# Shaping a nanobody against the toxin CcdB

Our target is the toxin CcdB from Acetobacteraceae, or possibly one domain of it. The site combines strands, loops and a little helix, mixing acidic side chains with nonpolar ones.

Here is the target: MARLDVYPMPGKRRAGYVVDVQAELLSKLATRMVVPLIPASDAPPPISELNPIIEIQDVPHVFLTQALASIPVSELRKPICSIDTHHDSITRALDVLFVGF

And here is the starting nanobody, numbered sequentially rather than by an antibody scheme: EVQLVESGGGLVQTGDSLRLSCAASGSGFSEKTAAWFRQAPGKQRELVARVDTKGGANYADFAKVRFTISRDTAKQTVYLQMSSLRPEDTAVYYCAVWNPYAVYWGQGTQVTVSS

This is the structural model for those sequences.
């Protein structure tokens, strides 16, 4: 379990994924902060740097930063991939959410 | 800002071929990934094929043999060559382009394949 690992969306009826955005230092907590990745065809229009577009399995997804949520670690089973290559854009999106520009 | 207009749809028979075109206007087309999606009535919109900025192409399983995506940067156009069409290919076909910060969609073009 690592920061920027991508997991299937918890529950059976939702398309998309969740991204673990919690720092490794905080890995002993019972919960993880996650951000949804919603297929672009199903997502609201992206808001500039708040909602970077990330491809998962060749399909564009919206990183929906404003829907940041806490979920139990037990909901995060097997990651499908890592989006660590998007570190800079994700960090910027979180900065927009919490700090603003 | 990119605007997309699809064309080339229509009514065809099983086994026919059809070429869809997506004309882009505005700036930045060459710097965006382009793709074709389709949506049948009552179904979710699904990827058909995508082509990256360097010409690398990827296809949905149903499209791998029968469909070819290509782009012409000089004409700012994305094409979908469809062959051996089947009734289950009946859908509205949408062109899309995106980069890390924005997604743009066309209005769609109807393809209907009669048996």
């Amino acid at each position: 379990m690592a920061r920027l690992d991508v997991y299937p969306m918890p529950g059976k009826r939702r398309a998309g994924y969740v991204v673990d955005v919690q720092a490794e230092l905080l890995s002993k907590l019972a919960t993880r902060m996650v951000v949804p990745l919603i297929p672009a065809s199903d997502a609201p229009p992206p808001i500039s740097e708040l909602n970077p577009i990330i491809e998962i399995q060749d399909v564009p997804h919206v990183f929906l930063t404003q829907a940041l949520a806490s979920i139990p670690v037990s909901e995060l089973r097997k990651p499908i991939c890592s989006i660590d290559t998007h570190h800079d854009s994700i960090t910027r999106a979180l900065d927009v959410l919490f700090v603003g520009f | 800002e990119v605007q997309l207009v699809e064309s080339g749809g229509g009514l065809v028979q099983t086994g026919d071929s059809l070429r869809l075109s997506c004309a882009a206007s505005g700036s930045g087309f060459s710097e965006k990934t382009a793709a074709w999606f389709r949506q049948a009535p009552g179904k979710q919109r699904e990827l058909v094929a995508r082509v990256d900025t360097k010409g690398g192409a990827n296809y949905a399983d149903f499209a791998k043999v029968r469909f070819t995506i290509s782009r012409d940067t000089a004409k700012q156009t994305v094409y979908l060559q469809m062959s051996s069409l089947r009734p289950e290919d009946t859908a509205v076909y949408y062109c899309a382009v995106w980069n890390p910060y924005a997604v743009y969609w066309g209005q769609g073009t109807q393809v209907t394949v009669s048996s």

Every structure and every effect on binding here is a computational prediction, not a measurement.

In the binder's CDR2 loop, Arg50 forms salt bridges with target Glu55 and Asp58. In CDR3, Trp98 lies against target Ile53, Glu55 and Pro60 and hydrogen-bonds to Glu55. Each variant is built on, and compared with, the best design so far, which we call the reference.

## Arginine 50 to histidine, proline 100 to methionine, tyrosine 101 to tryptophan

This variant ranks far lower than the start, with no reliable pose. Histidine, mostly uncharged, probably cannot replace Arg50's salt bridges, though the two CDR3 changes may also contribute.

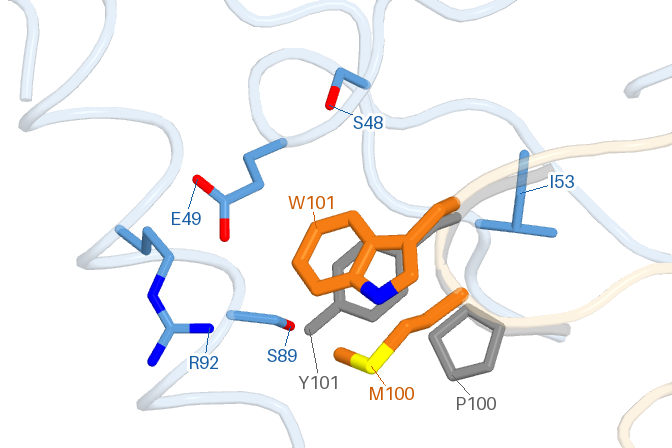
Tyrosine 101 to tryptophan and proline 100 to methionine, with old side chains gray, new ones orange, and target residues, including Glu49 and Ile53, blue. Dashes in these pictures mark polar contacts in a single prediction; the text follows the consensus of the predictions, so the two can differ.

## Asparagine 99 to phenylalanine

Predicted affinity increases, and this becomes the reference. Either side chain only grazes target Ile53, but the binder's neighboring Tyr101, already against target Glu49, now also meets Ser48 and Pro52. The benefit may therefore be indirect, through how CDR3 sits.

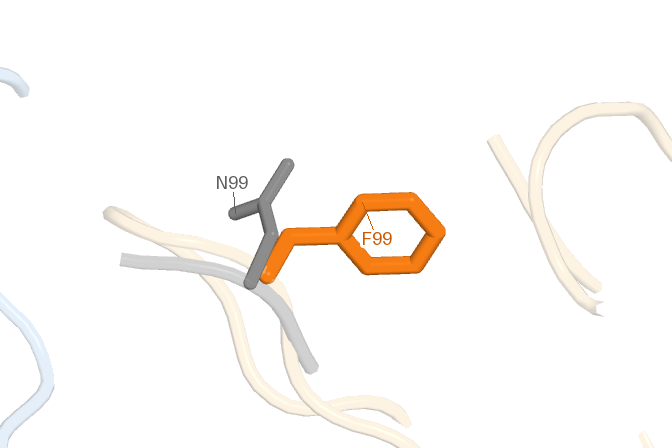
Asparagine 99 to phenylalanine, with no target residue near enough to draw.

## Proline 100 to asparagine

This change is predicted to destabilize the complex, so proline stays. Both residues make a backbone hydrogen bond to the backbone of target Ile53, leaving the drop unexplained by contacts. Perhaps proline's rigidity helps this version of the loop.

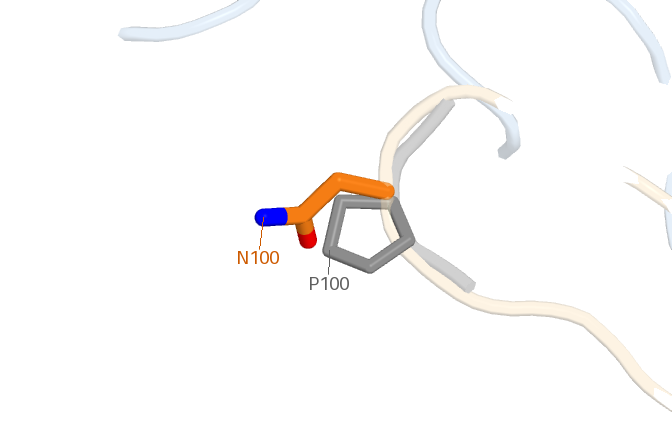
Proline 100 to asparagine, with no target residue within drawing range.

## Arginine 50 to serine, phenylalanine 99 to isoleucine, alanine 102 to serine

Predicted affinity decreases sharply, and the binder's placement becomes uncertain. In the reference, Phe99 and Ala102 only brush the target, so suspicion falls on serine 50, which lacks arginine's reach and charge.

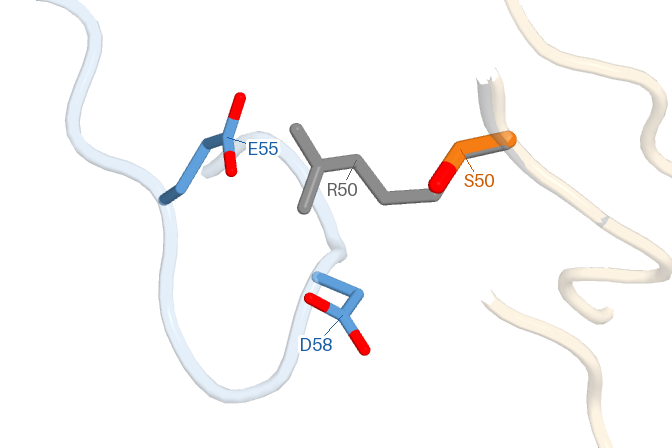
Arginine 50 to serine, overlaid on the reference pose beside target Glu55 and Asp58.

## Threonine 33 to glutamate, asparagine 58 to isoleucine, proline 100 to glycine

The result ranks far lower and has no dependable pose. In the reference, CDR1's Thr33 skims target Glu55, and CDR2's Asn58 rests on target Asp58. Glutamate could bring charge repulsion, isoleucine offers an acid no polar partner, and glycine may loosen CDR3.

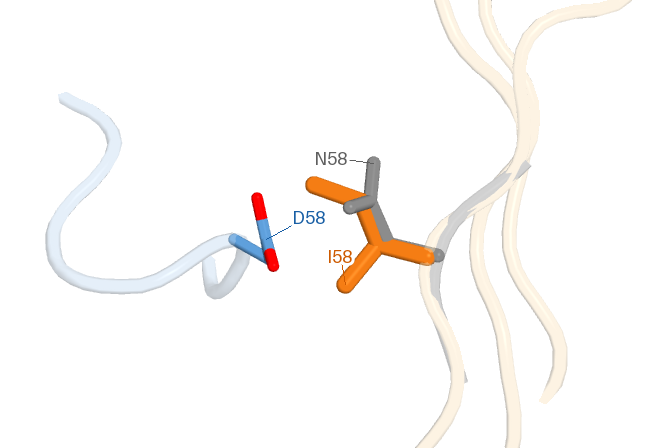
Asparagine 58 to isoleucine, overlaid on the reference pose beside target Asp58.

## Arginine 50 to lysine, tryptophan 98 to asparagine, tyrosine 101 to glycine

Together these are predicted to destabilize the complex greatly, and no clear pose emerges. Lysine keeps the charge, so the likelier cost is losing two aromatic rings that cover the target around Ile53 and Pro52.

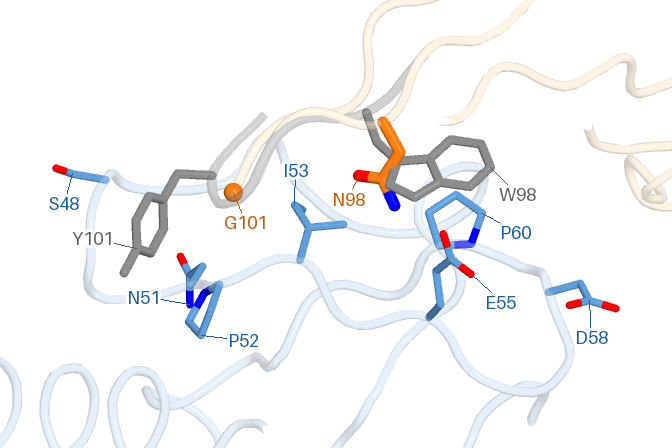
Tryptophan 98 to asparagine and tyrosine 101 to glycine, on the reference pose near target Pro52, Ile53 and Glu55.

## Threonine 33 to asparagine, tryptophan 98 to isoleucine, phenylalanine 99 to valine

We see a large decrease in predicted affinity, without a trustworthy pose. Isoleucine has neither Trp98's broad ring nor its hydrogen-bond donor for target Glu55, a plausible cause that we cannot isolate.

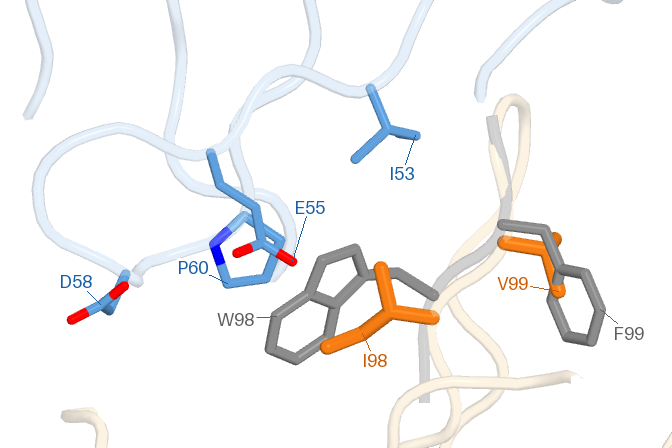
Tryptophan 98 to isoleucine and phenylalanine 99 to valine, near target Ile53, Glu55 and Pro60.

## Asparagine 58 to aspartate, tryptophan 98 to phenylalanine, valine 103 to threonine

This combination ranks far lower and cannot be placed reliably. Aspartate may repel target Asp58, and phenylalanine cannot hydrogen-bond to Glu55. Threonine adds polarity where CDR3's Val103 meets the target's nonpolar Ala40 and Ile53.

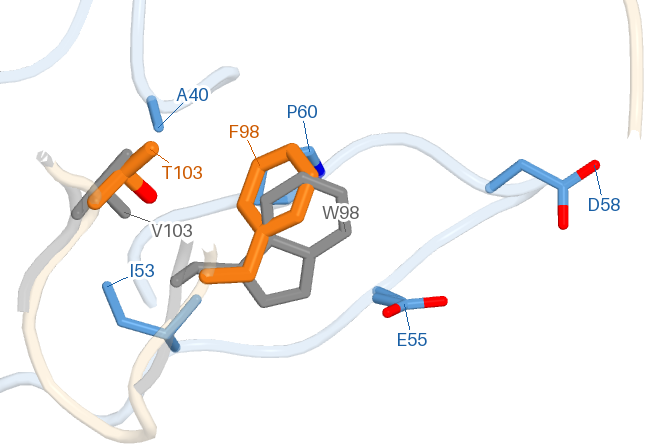
Tryptophan 98 to phenylalanine and valine 103 to threonine, on the reference pose near target Ala40, Ile53 and Glu55.

## Tryptophan 98 to tyrosine, phenylalanine 99 to asparagine, proline 100 to threonine

Predicted affinity decreases, although a pose survives. Tyrosine, an aromatic donor too, preserves tryptophan's contacts, including the hydrogen bond to target Glu55. Binder Thr100, Arg50 and Val103 gain packing against target Pro52, Glu55 and Pro46, respectively. But Tyr101 leaves target Ser48 and Pro52, and Val103 leaves Ala40, losses that may outweigh the gains.

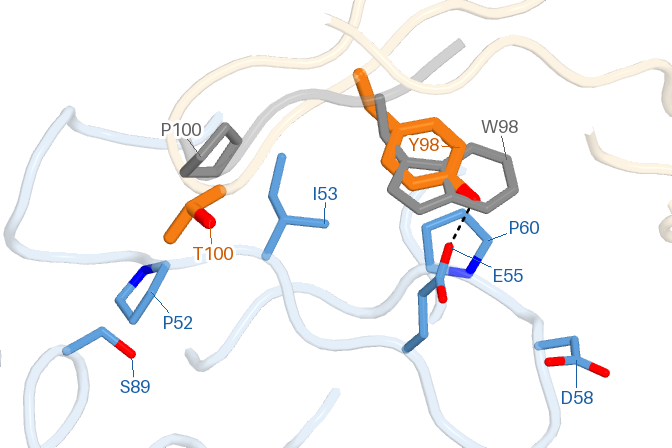
Tryptophan 98 to tyrosine and proline 100 to threonine, near target Pro52, Ile53 and Glu55.

## Threonine 33 to isoleucine, asparagine 58 to aspartate, proline 100 to alanine

These changes are predicted to destabilize the complex severely, leaving its geometry unresolved. Aspartate would again face target Asp58, so repulsion is one candidate, and a more flexible CDR3 is another.

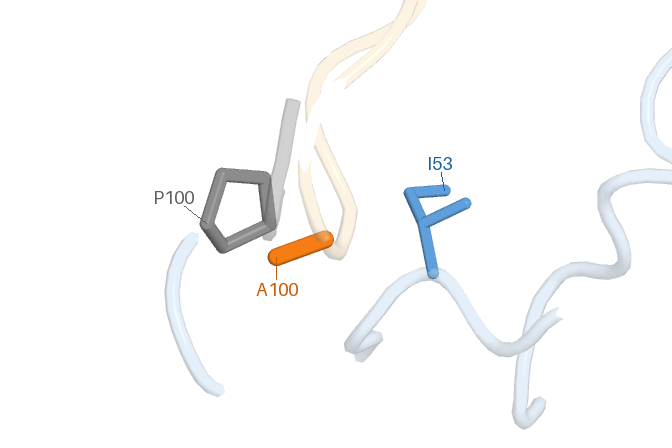
Proline 100 to alanine, overlaid on the reference pose beside target Ile53.

## Arginine 50 to asparagine, tyrosine 101 to alanine, valine 103 to isoleucine

The variant ranks far lower, with no convincing pose. It gives up both the charge facing target Glu55 and Asp58 and the ring covering Ser48, Glu49 and Pro52. Either loss could matter.

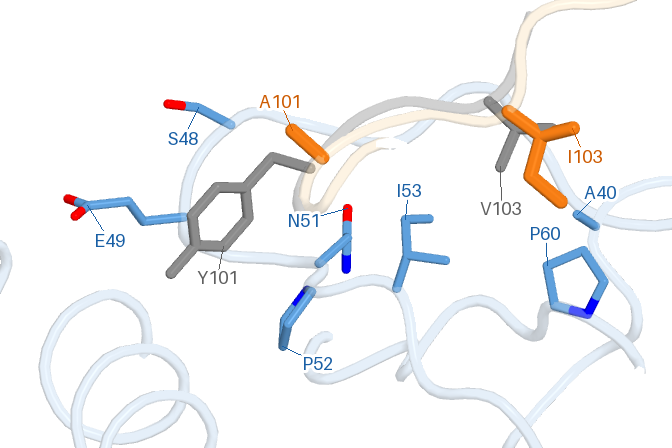
Tyrosine 101 to alanine and valine 103 to isoleucine, on the reference pose near target Ala40, Glu49 and Ile53.

## Asparagine 58 to isoleucine, phenylalanine 99 to leucine, tyrosine 101 to leucine

Predicted affinity decreases steeply, and the pose is uncertain. Leucines may not reproduce the aromatic loop's fit around target Pro52, while isoleucine would put a greasy group beside target Asp58.

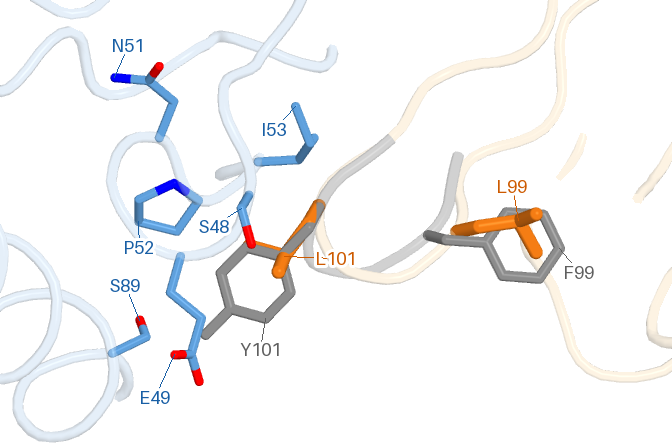
Tyrosine 101 to leucine and phenylalanine 99 to leucine, on the reference pose near target Glu49, Pro52 and Ile53.

## Tyrosine 101 to arginine

This single change ranks far lower and yields no reliable pose. You might expect arginine to suit target Glu49, but in this loop its charge apparently cannot make up for tyrosine's packing.

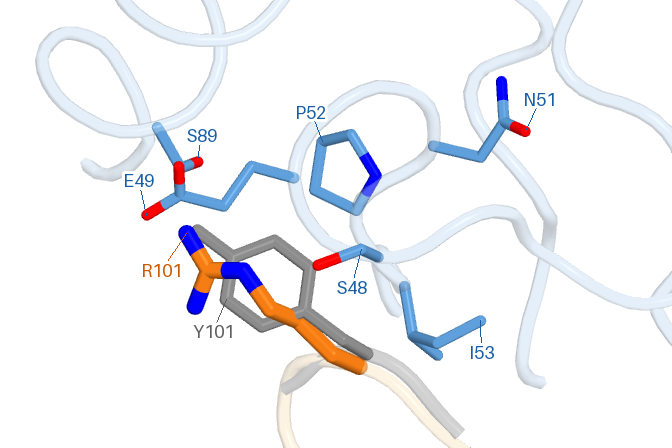
Tyrosine 101 to arginine, near target Ser48, Glu49 and Pro52.

## Phenylalanine 99 to asparagine, proline 100 to asparagine, tyrosine 101 to arginine

This trio is predicted to stabilize the complex, and all three changes enter the reference, returning position 99 to its starting residue. Asn100 keeps the backbone bond to target Ile53, while Arg101 only grazes target Pro46, Glu49 and Ile53, so contacts do not explain the gain.

Notice that Asn100 and Arg101 each rank lower when introduced alone. Their effects seem to depend on their neighbors, perhaps through the loop's shape.

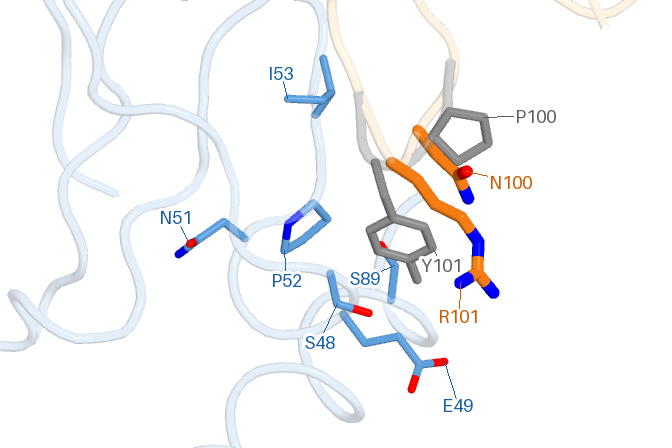
Tyrosine 101 to arginine and proline 100 to asparagine, near target Glu49, Pro52 and Ile53.

## Arginine 50 to lysine, arginine 101 to asparagine, valine 103 to leucine

Predicted affinity is essentially unchanged, and the reference stands. Lysine keeps both salt bridges, suggesting that positive charge is what counts at position 50. Asn101 makes only glancing contact. Leu103 adds packing against target Pro46, while framework Leu47 loses its contacts with target Asp58 and Val59.

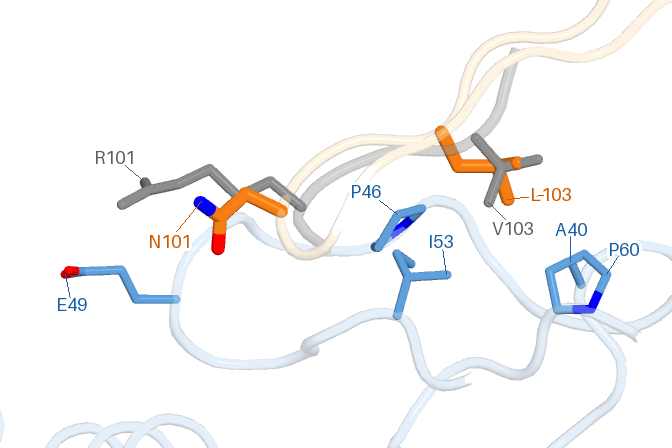
Valine 103 to leucine and arginine 101 to asparagine, near target Ala40, Pro46, Glu49 and Ile53.

## Asparagine 58 to phenylalanine, tryptophan 98 to phenylalanine, arginine 101 to asparagine

This set ranks far lower, with no settled pose. Asn101 is tolerated in the previous variant, which points toward the phenylalanines. One removes a hydrogen-bond donor for target Glu55, and the other may crowd target Asp58.

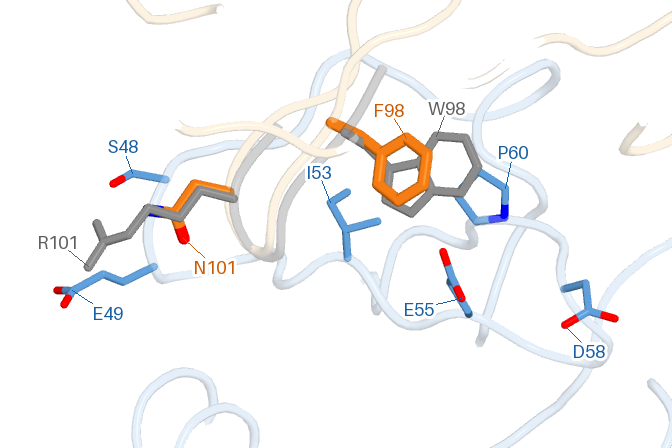
Tryptophan 98 to phenylalanine and arginine 101 to asparagine, near target Glu49, Glu55 and Pro60.

## Serine 30 to alanine, threonine 33 to valine, asparagine 58 to threonine

Predicted affinity increases, and all three changes carry forward. Thr58 hydrogen-bonds to target Asp58, where asparagine simply rests against it. Binder Arg50 loses its salt bridge to that aspartate but gains packing against Glu55. In CDR1, position 30 still makes no lasting contact and position 33 still skims target Glu55. The new hydrogen bond is an appealing explanation, but no variant isolates it.

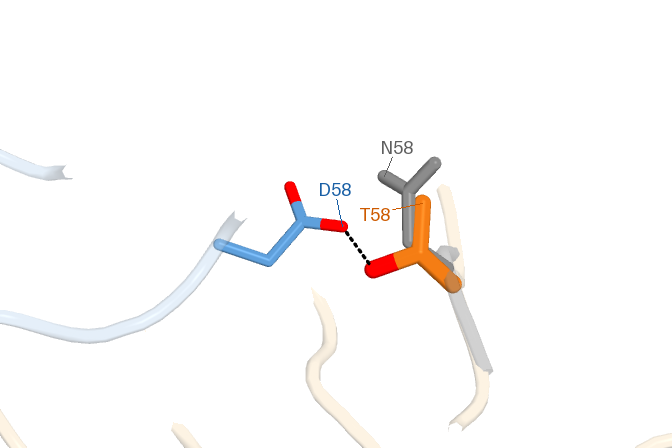
Asparagine 58 to threonine, beside target Asp58.

## What this target wants from a binder

That last variant is the best overall. It ranks far higher than the start, with a moderately confident predicted interface, and carries Ala30, Val33, Thr58, Asn100 and Arg101.

Here is its sequence: EVQLVESGGGLVQTGDSLRLSCAASGSGFAEKVAAWFRQAPGKQRELVARVDTKGGATYADFAKVRFTISRDTAKQTVYLQMSSLRPEDTAVYYCAVWNNRAVYWGQGTQVTVSS

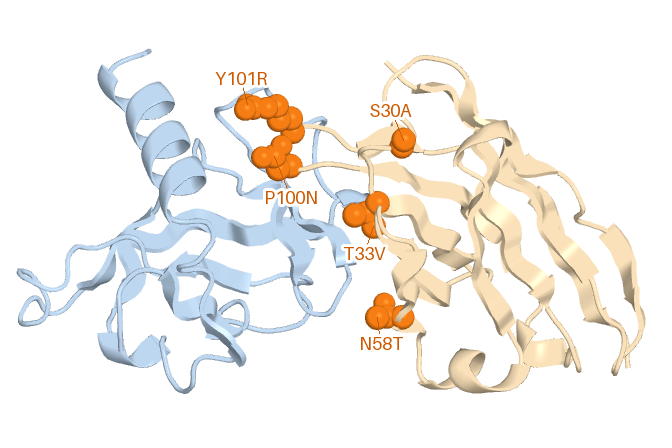
The whole final complex, with the target pale blue, the binder pale orange, and side chains that differ from the start as orange spheres.

Facing the target's acidic Glu55 and Asp58, the predictions favor a long, positive side chain at binder position 50 and a small, neutral hydrogen-bonding one at 58. At 98 they favor an aromatic donor, with tryptophan in the best design, covering target Ile53 and Pro60 while bonding to Glu55.

Binder position 100 supplies a backbone bond to target Ile53, and a nonpolar residue at 103 covers Ala40 and Ile53. The framework's Phe37, Arg45, Leu47 and Trp105, never varied, add surrounding contacts. Positions 99 to 101 are best chosen together: the favored set is Asn99, Asn100 and Arg101, and that arginine forms a salt bridge with target Glu49 in the final model.

Although the evidence comes from combined changes, the predictions disfavor removing the charge at 50, losing the ring or donor at 98, and placing acidic or bulky nonpolar side chains at 58.